A binder for this site has to bury grease without stranding charge. The target, a DUF6415 family natural product biosynthesis protein from Streptomyces, presents a largely helical surface where a patch of phenylalanine, leucine and valine lies beside arginines and acidic side chains.

Target sequence: MDRPPAATLDLVQRVSIDAVTISETISQALSMGVTPLDLDALVELDEELREHIALLLPEACETARHLAPADADVHRLRTRLSGIDQEARLPLPRVVFLAHVQVQLLARDCQWLLARHTAEGGR

The starting binder, an 83-residue helical miniprotein: MFLEDKIEFLFEFVKKAFKFIESEKPKNKIKVIKEIIKYLEKQIELAERIKDEFDKEEAEELIKILKELIEAFKKILKKLKED

The binder's first helix laid Phe9, Phe13, Ala17 and Phe20 against the patch formed by the target's Phe97, Leu98, Val101 and Leu105. Its second helix and the following loop ran along the target toward Thr79. Throughout, residues numbered 75 or higher are the target's, and lower numbers are the binder's.

All structures and outcomes here were computed, not measured, with each change judged by its predicted interface. Each variant was built on, and compared with, the incumbent, the best design up to that point.

## Variant 1: positions 2 and 13

With leucine in place of Phe2 and isoleucine in place of Phe13, the modelled interaction got much weaker. Phe2 had rested on the target's Thr79 and Arg80, and Phe13 on Phe97, Leu98 and Val101. The variant had no reliable pose. Both replacements stayed hydrophobic, so the loss of a broad, flat ring may have mattered at either position.

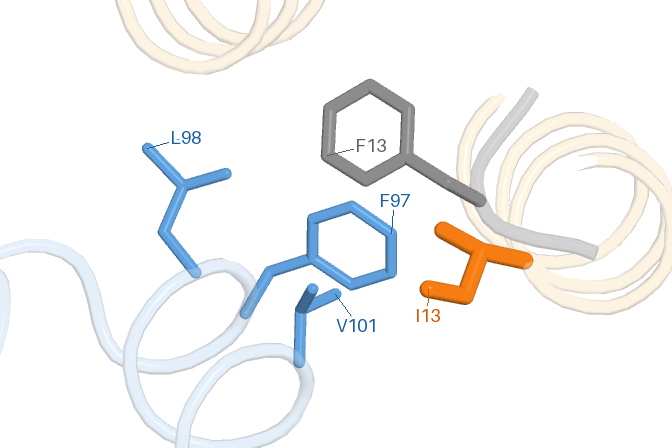
Isoleucine in place of Phe13 near Phe97, Leu98 and Val101, with the old side chain gray, the new one orange and target residues blue. Only one of the repeated predictions is pictured each time, with dashes for its possible hydrogen bonds; the text goes by what most predictions agree on, which may be fewer bonds.

## Variant 2: positions 35 and 54

Isoleucine in place of Glu35 and methionine in place of Phe54 came out far behind in the prediction. Glu35 had touched the target's Val95, while Phe54 covered Arg78, Thr79 and Ser82. Isoleucine might seem a natural partner for valine, but no convincing complex emerged, and the old contacts did not explain why.

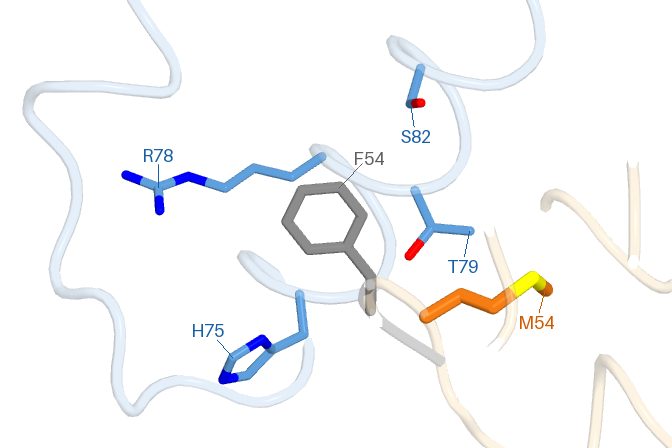
Methionine in place of Phe54 near the target's His75, Arg78, Thr79 and Ser82, with the variant laid onto the earlier pose.

## Variant 3: positions 43 and 53

Predicted affinity decreased sharply with glutamate in place of Gln43 and arginine in place of Glu53. Gln43 had only grazed the target's Glu87 and Leu90, and Glu53 had hydrogen-bonded to Ser82. The variant's placement was uncertain. Like charges may have repelled, since an acid now sat near Glu87 and a base near an arginine-rich helix.

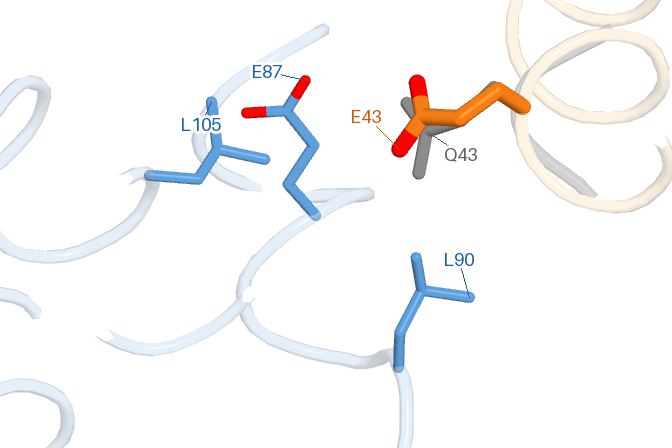
Glutamate in place of Gln43 beside the target's Glu87, Leu90 and Leu105.

## Variant 4: positions 14 and 54

Alanine in place of both Val14 and Phe54 made the modelled interaction stronger, and this became the incumbent. Position 14 had no consistent target contact before or after, while Ala54 kept only Thr79 of the ring's former partners.

Elsewhere, the binder's Met1 gained packing on Leu105 and Arg108 and a backbone hydrogen bond to Asp109. The salt bridge from Asp5 to Arg80 was lost, as were Lys16's hydrogen bond to Gln104 and Ile36's contact with Phe97. Trimming may have let the binder reseat, though neither alanine was tested alone.

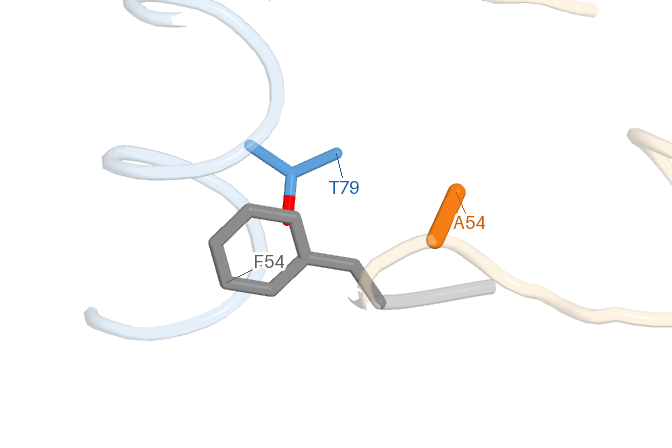
Alanine in place of Phe54 by the target's Thr79, with the old binder laid onto the new pose.

## Variant 5: positions 2 and 32

Leucine in place of Phe2, this time with glutamate in place of Val32, was predicted to be very harmful. Phe2 had been lying against the target's Arg76 and Arg80, where an aromatic face suits arginine's flat, charged tip. No dependable pose remained. Leucine was again a suspect, but Val32 had no lasting target contact, and a charge there could have disturbed the binder's own fold.

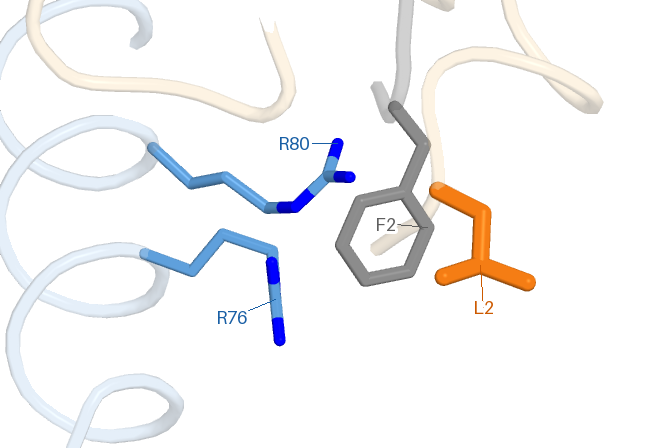
Leucine in place of Phe2 beside the target's Arg76 and Arg80.

## Variant 6: positions 9 and 53

The design with alanine in place of Phe9 and histidine in place of Glu53 fell far behind in the prediction. Phe9 had spanned the target's Val101, Leu105 and Arg108, and Glu53's backbone had hydrogen-bonded to His75 and Thr79. The variant could not be placed with confidence. Alanine may have left hydrophobic surface uncovered, or histidine may have unsettled the loop.

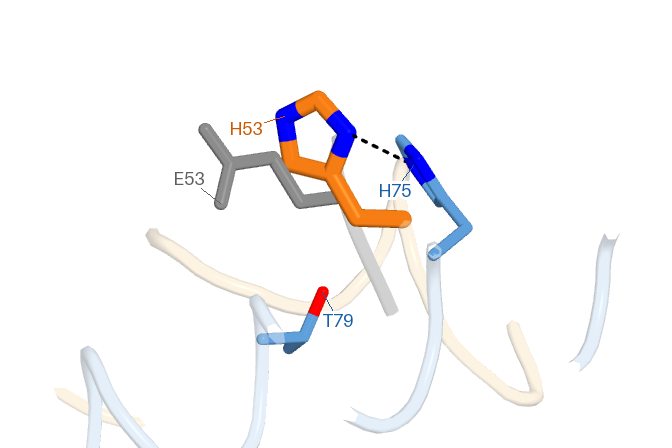
Histidine in place of Glu53 near the target's His75 and Thr79.

## Variant 7: positions 53 and 54

Isoleucine in place of Glu53 and valine in place of Ala54 greatly weakened the modelled interaction. This loop had met the target's His75 and Thr79 through Glu53's backbone, with Ala54 against Thr79. The new complex was poorly defined. Both incoming side chains branch close to the backbone, which may have restricted the loop's shape.

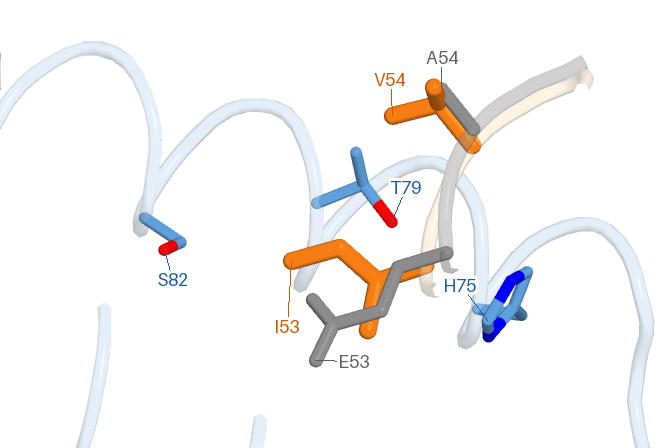
Isoleucine and valine in place of Glu53 and Ala54, laid onto the earlier pose near the target's His75, Thr79 and Ser82.

## Variant 8: positions 2 and 9

Tyrosine in place of Phe2 with threonine in place of Phe9 was predicted to be harmless, about level with the incumbent, and was not kept. Tyr2 left the target's Arg76 but lay against Arg80 and Gly83, hydrogen-bonding to the glycine's backbone. Thr9 lost Val101, kept Leu105 and hydrogen-bonded to Arg108.

The binder's Met1 moved back to Arg76, Lys6 reached Leu105, and Tyr39 regained a hydrogen bond to Gln102. New polar contacts may have offset lost packing. Evidently position 9 did not strictly need a ring.

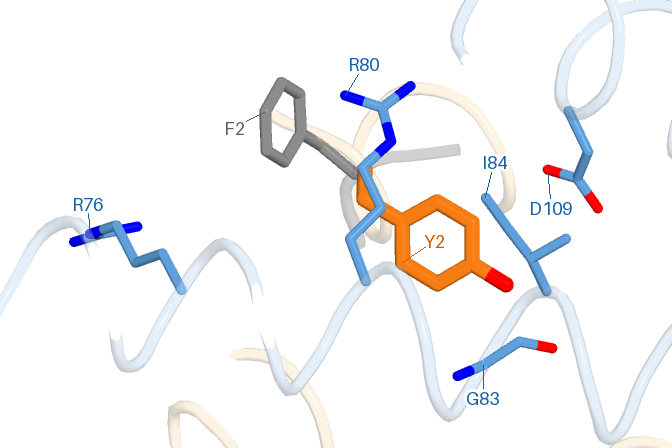
Tyrosine in place of Phe2 among the target's Arg76, Arg80, Gly83, Ile84 and Asp109.

## Variant 9: positions 39 and 46

Histidine in place of Tyr39 and asparagine in place of Leu46 brought a large decrease in predicted affinity. Tyr39 had covered the target's Pro93, Leu98 and Val101, and Leu46 had lain against Gln86, Glu87 and Leu90. No trustworthy pose was found. Both replacements were more polar, and burying them probably cost more than it returned.

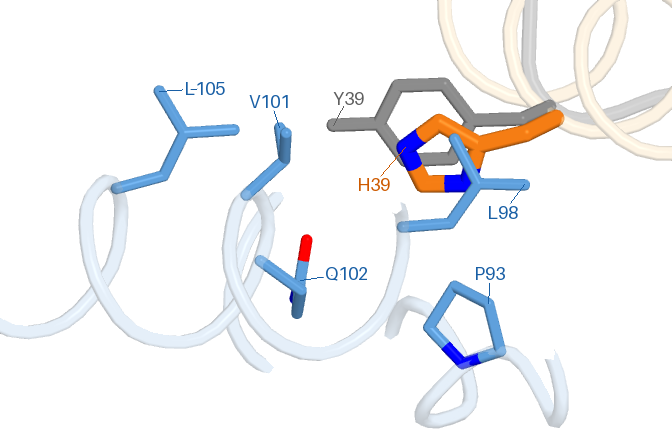
Histidine in place of Tyr39 near the target's Pro93, Leu98, Val101, Gln102 and Leu105.

## Variant 10: positions 17 and 54

With asparagine in place of Ala17 and leucine in place of Ala54, the design came out far behind in the prediction and lacked a clear pose. The alanines had sat against the target's Phe97 and Thr79, respectively. A polar amide may have fitted poorly against Phe97. Bulk alone was an incomplete explanation at position 54, which had once accommodated phenylalanine.

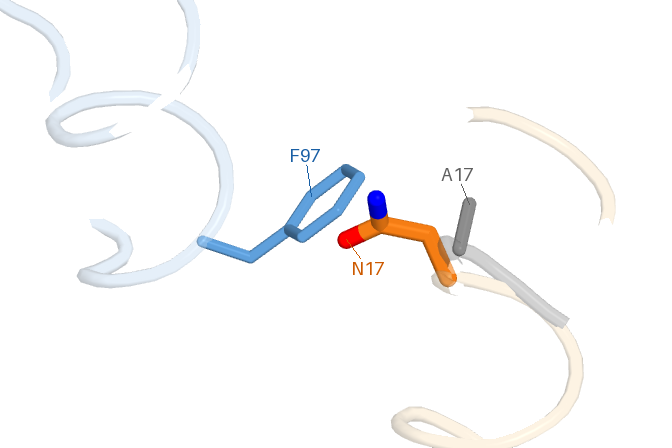
Asparagine in place of Ala17 beside the target's Phe97, with the variant laid onto the earlier pose.

## Variant 11: positions 1 and 55

Serine in place of Met1 and threonine in place of Asp55 made the modelled interaction much stronger, giving a new incumbent. Ser1 gave up methionine's contacts with the target's Leu105, Arg108 and Asp109, and merely brushed Arg76 and Arg80. Thr55 settled against Thr79, whereas Asp55 had no stable contact in the previous incumbent.

The binder's Phe2 shifted off Arg76 to reach Gly83 and Glu87, and Asp5 recovered its salt bridge to Arg80, although Leu46 lost Leu90. A smaller first residue may have freed the helix tip, and threonine's methyl group may have improved packing. Their shares could not be separated.

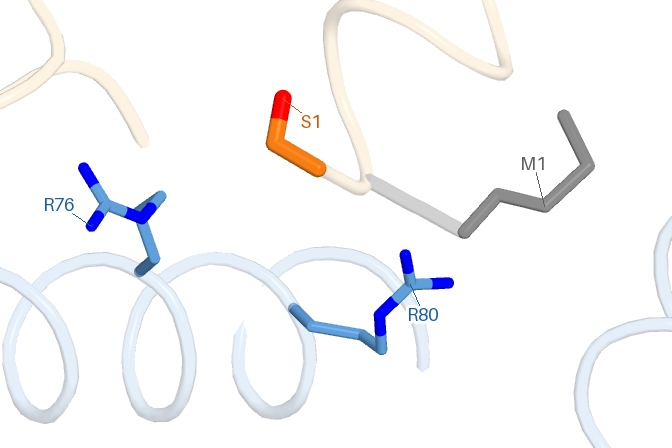
Serine in place of Met1 near the target's Arg76 and Arg80, with the old binder laid onto the new pose.

## Variant 12: positions 2 and 6

Predicted affinity dropped steeply with tryptophan in place of Phe2 and histidine in place of Lys6. Trp2 kept the target's Arg80 but lost Gly83 and Glu87, while His6 scarcely reached Glu87, lysine's former salt-bridge partner. The binder's Leu3 also left Thr79, though Tyr39 hydrogen-bonded to Gln102. The double ring was perhaps too large, and the shorter, mostly neutral histidine a poor stand-in for lysine.

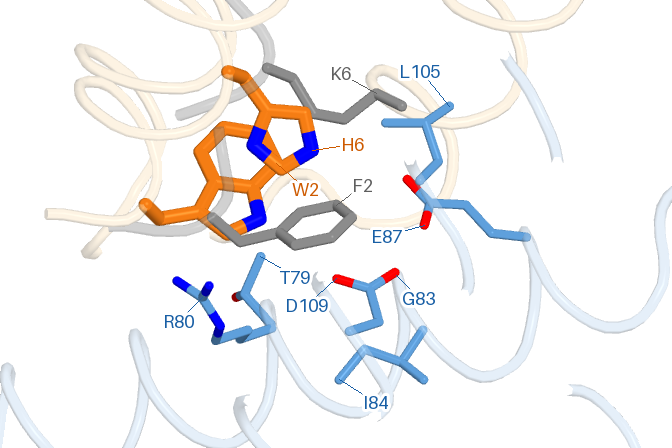
Tryptophan and histidine in place of Phe2 and Lys6, with target residues including Arg80, Gly83 and Glu87.

## Variant 13: positions 9 and 55

Lysine in place of Phe9 and aspartate in place of Thr55 were together predicted to be very harmful. Phe9 had covered the target's Val101, Leu105 and Arg108, and Thr55 had touched Thr79. The binder no longer had a well-defined placement. Earlier designs had docked with Asp55, so suspicion fell more on lysine, a positive charge beside hydrophobic residues and an arginine.

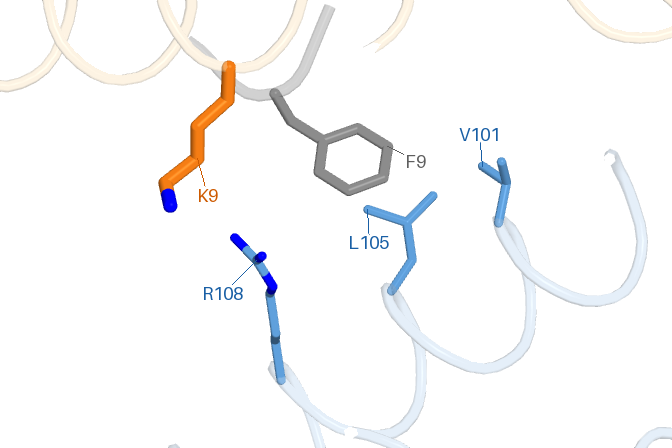
Lysine in place of Phe9 near the target's Val101, Leu105 and Arg108, with the variant laid onto the earlier pose.

## Variant 14: positions 35 and 36

The modelled interaction became far weaker with aspartate in place of Glu35 and lysine in place of Ile36. The original residues had leaned on the target's Val95 and Leu98, respectively, and the variant gave no credible pose. Aspartate offers less carbon to pack and favors helices less than glutamate, while lysine may have brought charge into the hydrophobic patch.

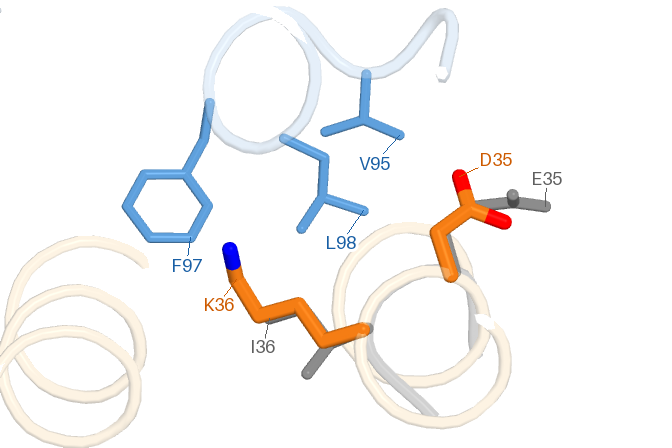
Aspartate and lysine in place of Glu35 and Ile36, laid onto the earlier pose near the target's Val95, Phe97 and Leu98.

## Variant 15: positions 6 and 46

Arginine in place of Lys6 and valine in place of Leu46 came out ahead in the prediction and were carried forward. Arg6 kept the salt bridge to the target's Glu87, added one to Asp109 and lay against Leu105. Val46 kept Gln86 and exchanged Glu87 for Leu90, and the binder's Tyr39 hydrogen-bonded to Gln102. Arginine's broad tip plausibly suited the neighboring acids, though the smaller, still nonpolar valine may also have contributed.

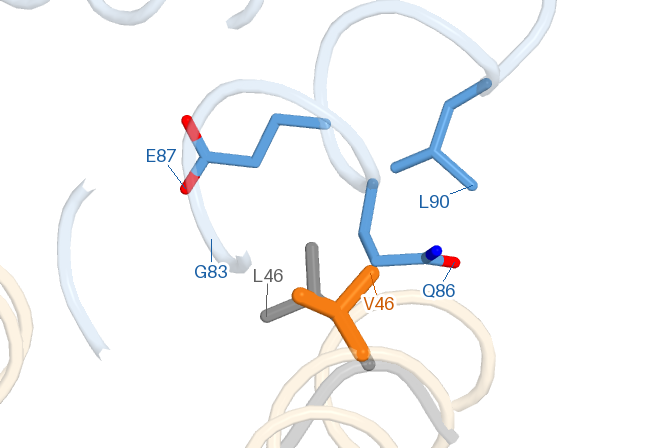
Valine in place of Leu46 beside the target's Gly83, Gln86, Glu87 and Leu90.

## Variant 16: positions 20 and 52

Valine in place of Phe20 and glutamate in place of Asp52 left predicted affinity essentially unchanged, and the incumbent stayed. Val20 still touched the target's Phe97, suggesting that a smaller hydrophobic group sufficed. Glu52 lost aspartate's hydrogen bond to His75. The binder's Glu53 gained a backbone hydrogen bond to Thr79, while Leu3 and Ile50 left that threonine and Ala54 left His75.

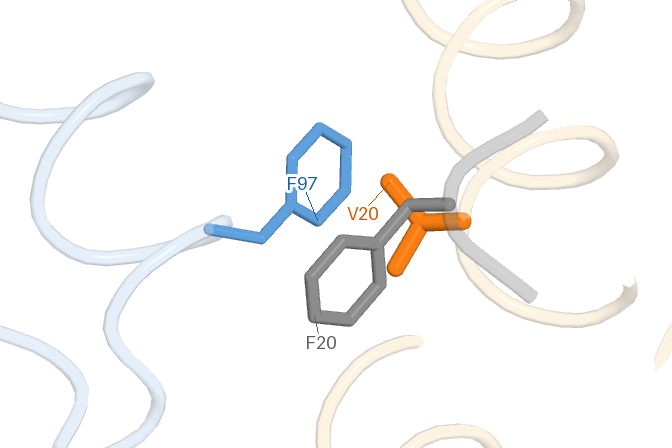
Valine in place of Phe20 against the target's Phe97.

## What the predictions favor

The best design was variant 15, with a confidently modelled interface and a predicted interaction far stronger than the start's. It carried Ser1, Arg6, Ala14, Val46, Ala54 and Thr55.

Its sequence: SFLEDRIEFLFEFAKKAFKFIESEKPKNKIKVIKEIIKYLEKQIEVAERIKDEATKEEAEELIKILKELIEAFKKILKKLKED

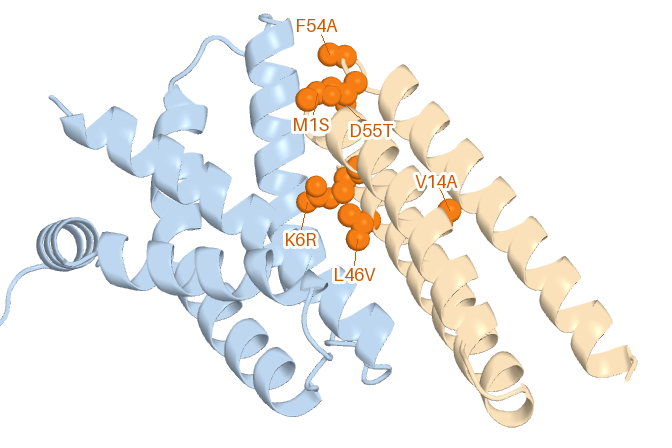
The final complex, with the target pale blue, the binder pale orange and side chains that differ from the start shown as orange spheres.

Because replacements came in pairs, preferences at single positions remain inferences. The predictions favored covering the target's Phe97, Leu98, Val101 and Leu105 with the binder's Phe9, Phe13, Ala17, Ile36 and Tyr39, and keeping position 46 nonpolar beside Leu90. Valine at 20 and threonine at 9 were tolerated in their pairings.

On the charged side, they favored a single aromatic ring at binder position 2 and an acid at 5, both against the target's Arg80, with arginine at 6 reaching Glu87 and Asp109. Small residues suited the ends of the interface: serine at 1, and alanine at 54 and threonine at 55 near the target's His75 and Thr79.

The predictions disfavored variants with leucine or tryptophan at binder position 2, lysine or asparagine against the hydrophobic surface, larger aliphatic residues at 54, or any of the replacements tried for Glu35 and Glu53.